Substitutions in a minibinder against a Cellvibrionaceae acylphosphatase

The binder covers a surface of Cellvibrionaceae acylphosphatase formed by a glycine-rich loop, the helix that follows it, a second loop nearby and a few strand residues. All structures are models, and every statement about binding rests on a calculation of the interface rather than a measurement.

Target sequence: MEIKKGWVSGRVQGVGFRYFTQQTAESLGLEGYAKNLSDGRVEVLLSGPSSRITEAQQALTLGPELARVSSVEWMDVDAESAMAGFRIL

Starting minibinder sequence: MEELKERLREFAEEAREILEEYAEKYKVYLKEESDSSLLLKSSDPKFAKELKFLMYDFVDNLGPDDKSEFKVEELEEGSNIYGFRLKIR

Predicted complex (target, then binder):
Amino acid sequence: MEIKKGWVSGRVQGVGFRYFTQQTAESLGLEGYAKNLSDGRVEVLLSGPSSRITEAQQALTLGPELARVSSVEWMDVDAESAMAGFRIL
Amino acid sequence: MEELKERLREFAEEAREILEEYAEKYKVYLKEESDSSLLLKSSDPKFAKELKFLMYDFVDNLGPDDKSEFKVEELEEGSNIYGFRLKIR
């Protein structure tokens, strides 16, 4: 079980990216959130098995059709900031 | 109530801009059926999922009270979902 936090840049707000992320995470059994930031990025938290997180990261690099992902940055999270389910923020 | 109608109209304008480049390829159709009802559909079932993501992204950006005032109806033809109607309750 791992926790990864990411920041997605590009045309990623207002194009269904957070909902795409939620559906992806839920299909992979991951918990976390997707949050719109005031600077235009989407902050993503993924919690679950490392192989499932890797699959989600690959999907988020592509994004849904209406999004244009320019970059994604990831970091490992050590703290137990557990959340039930996957939330849109 | 007038605030909710204004938000829906703003979403419709944004959706037209986002969907413009996809309209011919995916046969996207957007209609403001009334000041409280917006129809989005596509002849491509795979692209219809993008319309769902777009509508729920809009709904998820609303405050909790406003969010409960919207309803998303799925449009089916046979076994395929081809569009969605976003309505103010």

In the starting model, the binder's second helix lies across target G14 to Q23 and reaches target P64, E65 and L66, while its first helix meets target E65, L66 and R68. Each mutant is made from, and compared with, the working design, meaning the best sequence so far. Substitutions are always in the binder, and target residues are labelled as such.

Mutant 1. F53Y with L54V is predicted to be deleterious. In the working design, these second-helix neighbors are central: F53 rests against target G16, Y19, F20, Q23 and P64, and L54 against target V15 and L66. The mutant has no reliable placement, so the added hydroxyl and the shortened side chain cannot be assessed separately. Neither is kept.

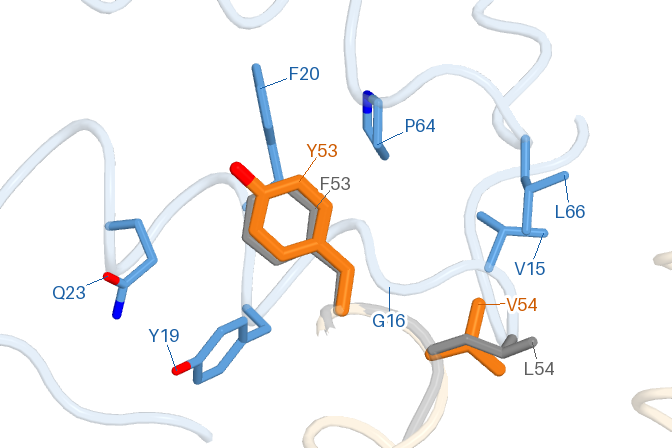
F53Y and L54V near target V15, Y19, F20 and L66, with old side chains gray, new ones orange and target residues blue. Each close-up shows one of several predicted models, with close polar atoms joined by dashes; the text goes by what most predictions agree on, which may be fewer bonds.

Mutant 2. I18V with E21H underperforms in silico and is dropped. On the first helix, V18 still touches target L66 and adds target V15, but H21 has no persistent contact where E21 formed a salt bridge with target R68. Losing that charge pair is a plausible cause, although binder D57 also rearranges its hydrogen bonds to the target backbone.

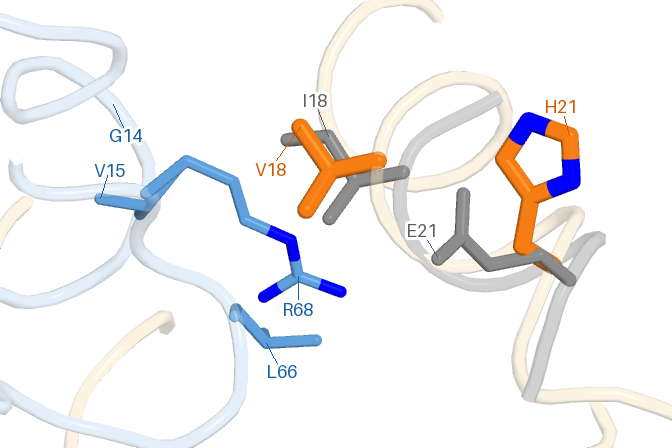
I18V and E21H beside target G14, V15, L66 and R68.

Mutant 3. The calculation disfavors E50G with F53Y, and the working design stands. E50, on the second helix, lies along target P64, E65 and L66 and hydrogen-bonds to the backbone of target E65. Glycine removes that side chain and tends to destabilize helices, but the mutant's position is too uncertain to show which substitution matters.

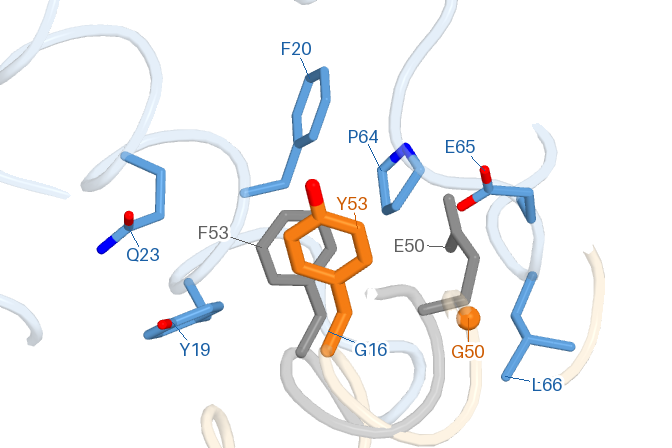
E50G and F53Y with target Y19, F20 and P64 to L66.

Mutant 4. E50Q is predicted to boost binding and enters the working design. Q50 retains the glutamate's contacts and adds a hydrogen bond to the backbone of target L66. The amide has the same reach, can donate hydrogen bonds and removes a negative charge beside target E65, which probably suits this loop. Elsewhere, binder D60 trades its contact with target I88 for a salt bridge with target R18.

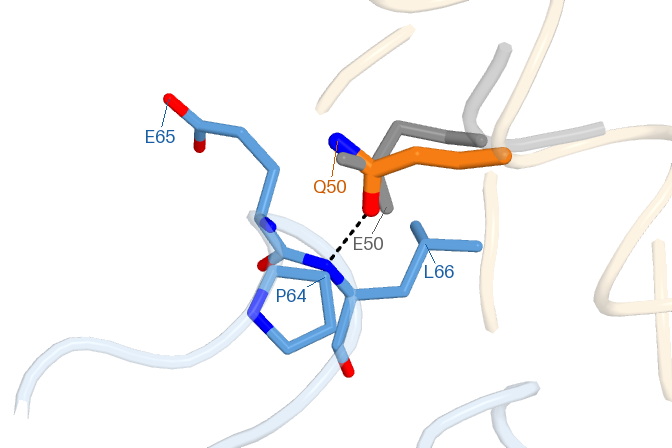
E50Q alongside target P64, E65 and L66.

Mutant 5. K49F with L54I is predicted to bind far worse, and both are discarded. K49, on the second helix, hydrogen-bonds to target Q23, which a phenyl ring cannot do. Isoleucine branches closer to the backbone than leucine and may fit differently against target V15 and L66. No dependable model of the complex emerges to distinguish these explanations.

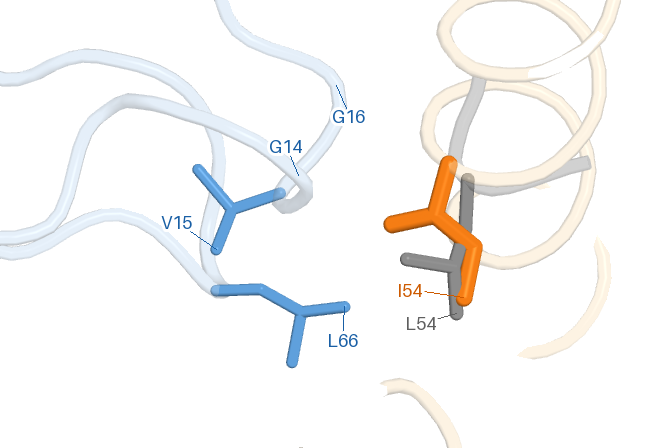
L54I near target G14, V15, G16 and L66.

Mutant 6. F53Y alone is predicted to diminish binding and is not retained. The ring still meets target G16, Y19 and F20, but touches target P64 in place of target Q23. Binder K49 also loses its packing against target Q23, and binder Q50 its hydrogen bond to target L66. In this background, accommodating the hydroxyl may disturb neighboring contacts.

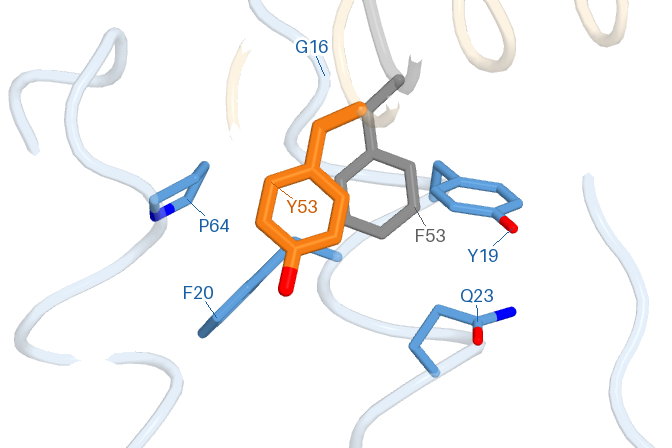
F53Y among target G16, Y19, F20, Q23 and P64.

Mutant 7. L19Q with F53V is strongly disfavored by the calculation and is set aside. L19, on the first helix, provides a nonpolar contact with target L66, while F53 spans the near end of the target helix. One becomes polar and the other much smaller. Either change could cost hydrophobic packing, but the mutant cannot be placed with confidence.

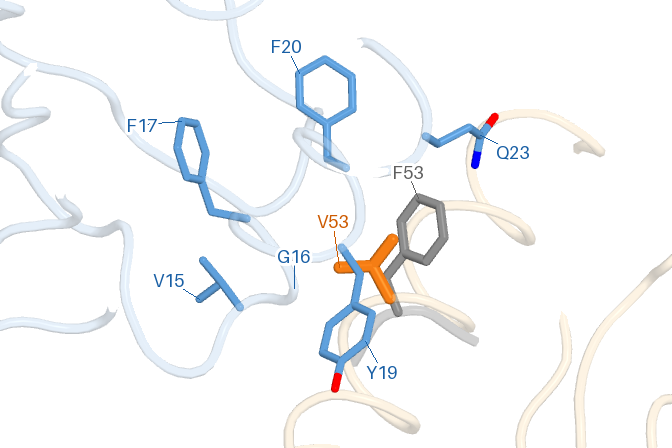
F53V, superimposed on the earlier design's pose, with target G16, Y19, F20 and Q23.

Mutant 8. Y56H underperforms in silico, so tyrosine stays. Both rings pack against target Y19 from the second helix, but histidine is smaller and more polar and presumably makes a poorer partner. The mutant also loses the hydrogen bond from binder Q50 to target L66, among other shifts, so the cost may not be purely local.

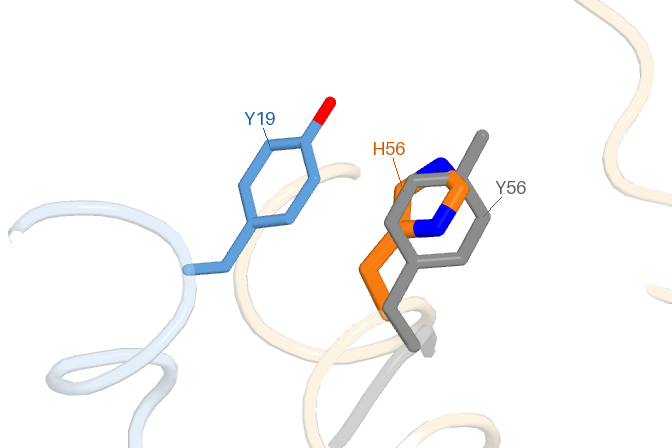
Y56H next to target Y19.

Mutant 9. F53Y with D57R is predicted to be highly deleterious and is not carried forward. D57, on the second helix, accepts hydrogen bonds from the backbone of target V15 and G16 and pairs with target R18. Arginine would bring a long, positive side chain to a site suited to a small anion. That probably explains why the penalty exceeds that of F53Y alone, though no credible binding geometry is obtained.

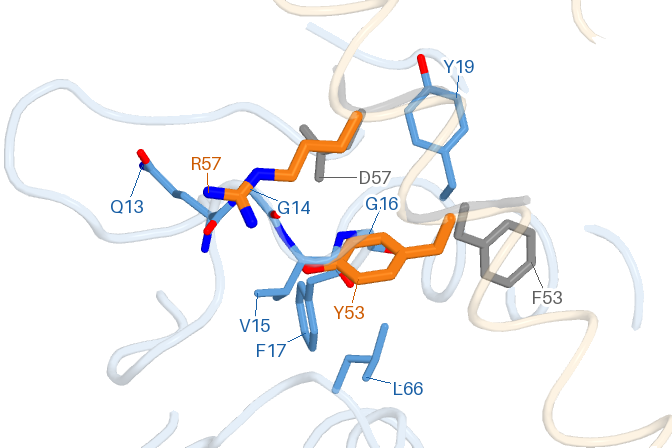
D57R and F53Y, overlaid on the earlier design's pose, with target Q13 to F17, Y19 and L66.

Mutant 10. Together, Q50Y, D57Y and N61Q are predicted to diminish binding sharply, and none is kept. Bulky rings replace the two side chains that hydrogen-bond to the backbones of the target loops, while N61, which only grazes target R18 and N36, is lengthened. Loss of the aspartate is again a likely factor, but the placement is unreliable and no substitution is isolated.

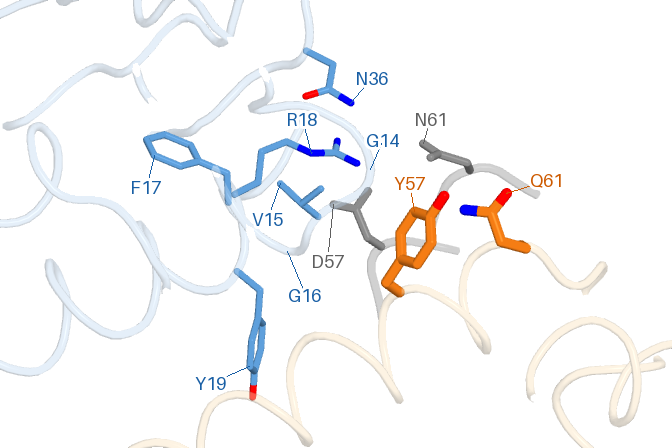
D57Y and N61Q near target G14 to Y19 and N36.

Mutant 11. F53V alone is predicted to bind much worse and is rejected. The modelled complex is no longer well defined. Valine is probably too short to cover target G16, Y19, F20 and Q23 as the ring does. This substitution could by itself account for the result of mutant 7.

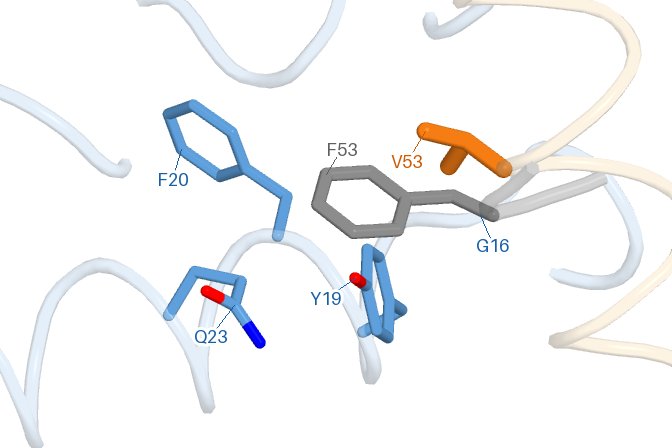
F53V facing target G16, Y19, F20 and Q23.

Mutant 12. L19V with Y29K outperforms the working design in silico and replaces it. V19 gives up the leucine's contact with target L66, and position 29, on the first strand, has no lasting target contact with either residue. Meanwhile, binder I18 regains contact with target L66 and binder K25 forms a salt bridge with target E65. Any benefit appears indirect and cannot be assigned to one substitution.

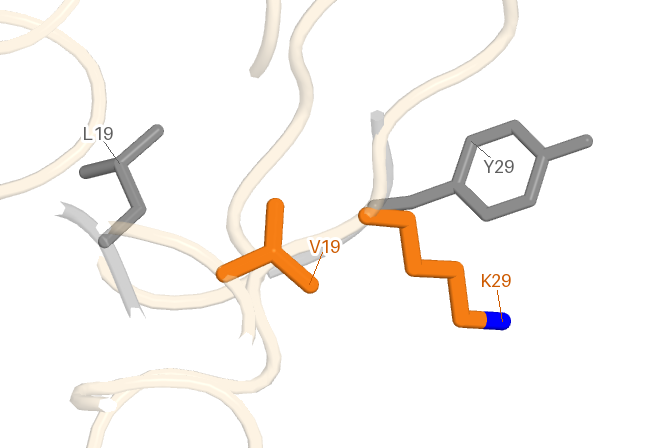
L19V and Y29K, with the old binder superimposed on the new pose and no target residue near enough to draw.

Mutant 13. The calculation strongly disfavors the combination of F53Y, L54V and Y56H, leaving the working design unchanged. Y53 and H56 keep their predecessors' partners, but V54 touches target V15 without reaching target L66. Binder D60 loses its salt bridge with target R18, although binder E21 gains one with target R11. Several small packing defects along the second helix may add up.

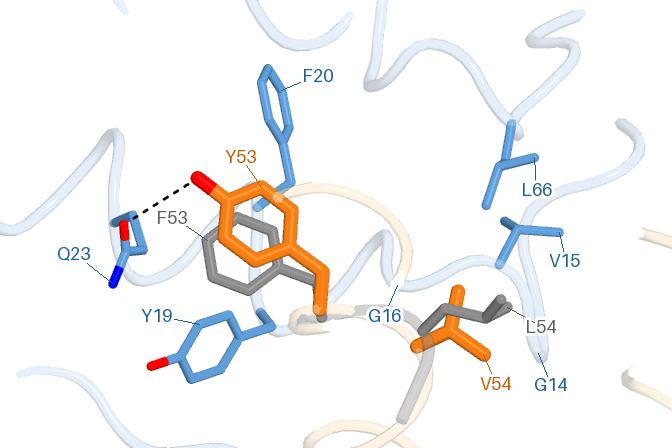
F53Y and L54V with target V15, G16, Y19, F20, Q23 and L66.

Mutant 14. Y22F, Y26H and E77L are jointly predicted to be beneficial, and all are carried forward. F22, on the first helix, packs against target E65 and L66 as the tyrosine did. H26, in the following loop, likewise preserves the packing and hydrogen bond with target E65. Position 77, in another loop, makes no steady target contact before or after. These contacts do not explain the gain.

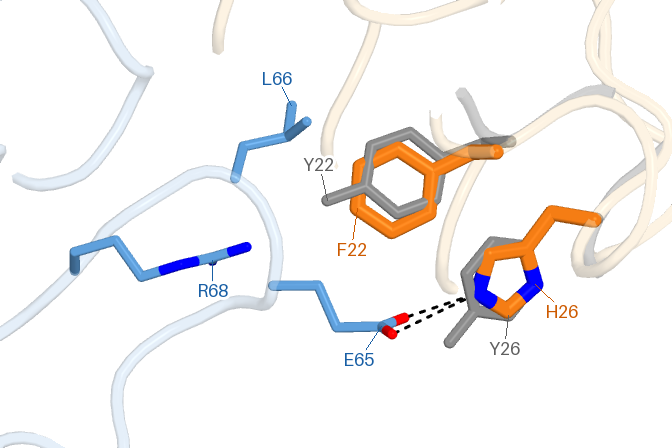
Y22F and Y26H beside target E65, L66 and R68.

Mutant 15. L54V with Y56H is predicted to bind worse and is not adopted. Position 54 touches target V15 and position 56 touches target Y19 in both models. Each new side chain is smaller and may bury less surface, but Y56H is already disfavored alone, so the contribution of L54V remains unclear.

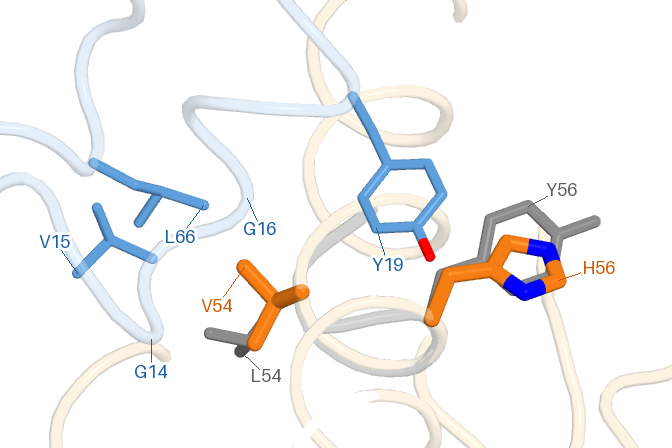
L54V and Y56H near target V15, G16, Y19 and L66.

Mutant 16. L51A is predicted to reduce binding severely, so leucine remains. L51, on the second helix, only brushes target L66, yet the alanine mutant has no trustworthy placement. So slight a contact hardly explains the effect. The leucine may instead support the binder's own core and hold the interface helices in position.

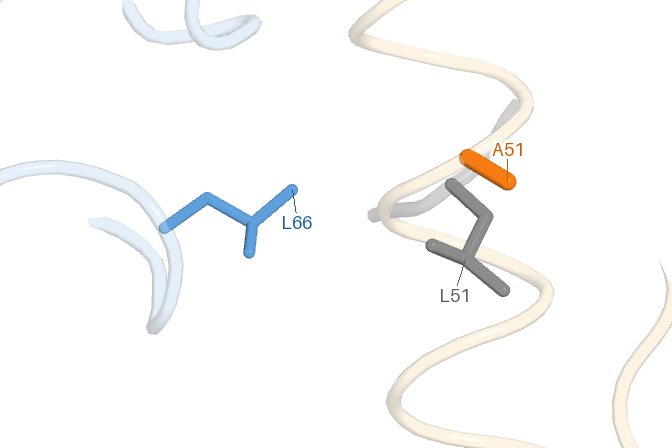
L51A near target L66.

Mutant 17. I18L with F53Y is favored by the calculation and becomes the working design. L18 packs against target R11 and V15, whereas I18 touched target L66, which binder L54 now contacts again. Y53 keeps all the phenylalanine's partners, including target Q23, and binder D60 gains contact with target Y19. Because F53Y alone is disfavored in an earlier background, the gain may come from I18L or from a context that now accommodates tyrosine.

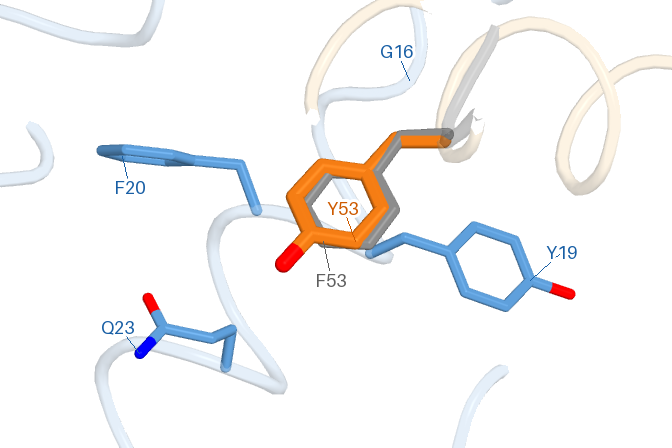
F53Y against target G16, Y19, F20 and Q23.

Mutant 18. Y56H with E69R underperforms in silico and is discarded. H56 still rests on target Y19, and binder D60 adds a hydrogen bond to that residue. Loop position 69 makes no stable target contact with either charge. The result agrees with the earlier preference for tyrosine at 56, though an effect of E69R is not excluded.

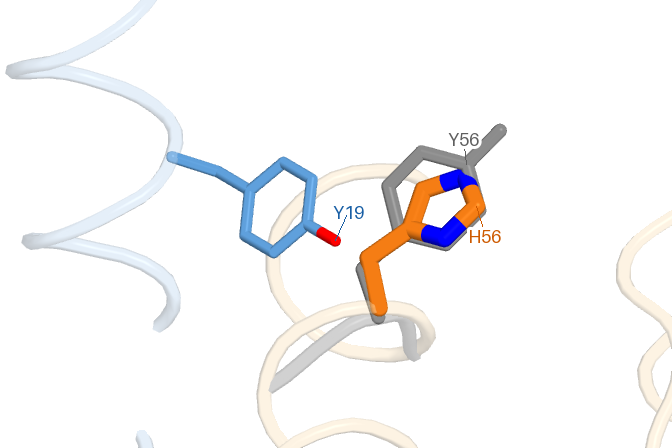
Y56H beside target Y19.

The best design overall is mutant 17, which carries I18L, L19V, Y22F, Y26H, Y29K, E50Q, F53Y and E77L. It is predicted to bind far better than the starting design, and its interface is modelled with confidence.

Final minibinder sequence: MEELKERLREFAEEARELVEEFAEKHKVKLKEESDSSLLLKSSDPKFAKQLKYLMYDFVDNLGPDDKSEFKVEELELGSNIYGFRLKIR

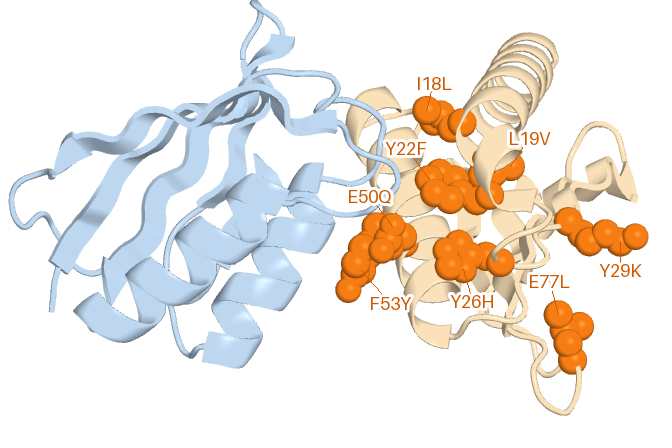
The final complex, with the target pale blue, the binder pale orange and side chains that differ from the start as orange spheres.

On this target, the predictions favor a helix that presents a large aromatic ring at binder position 53 to target G16, Y19, F20 and Q23, with phenylalanine or tyrosine depending on context. They also favor tyrosine at 56 against target Y19, leucine at 51, and neutral glutamine at 50 against the target P64 to L66 loop. The best models retain leucine at 54 against target V15 and L66, and aspartate at 57 against the glycine-rich loop and target R18, although neither is varied alone. Binder D60 and N61 supply further polar contacts with target R18 and N36.

Along the first helix and its following loop, the favored design places nonpolar L18 and F22 against target V15 and L66 respectively, pairs E21 with target R68, and offers K25 and H26 to target E65. The calculations argue against shrinking binder positions 51, 53 or 56. Less directly, since the evidence comes from combined substitutions, they argue against a β-branched residue at 54, a bulky or positive residue at 57, and loss of the acid at 21.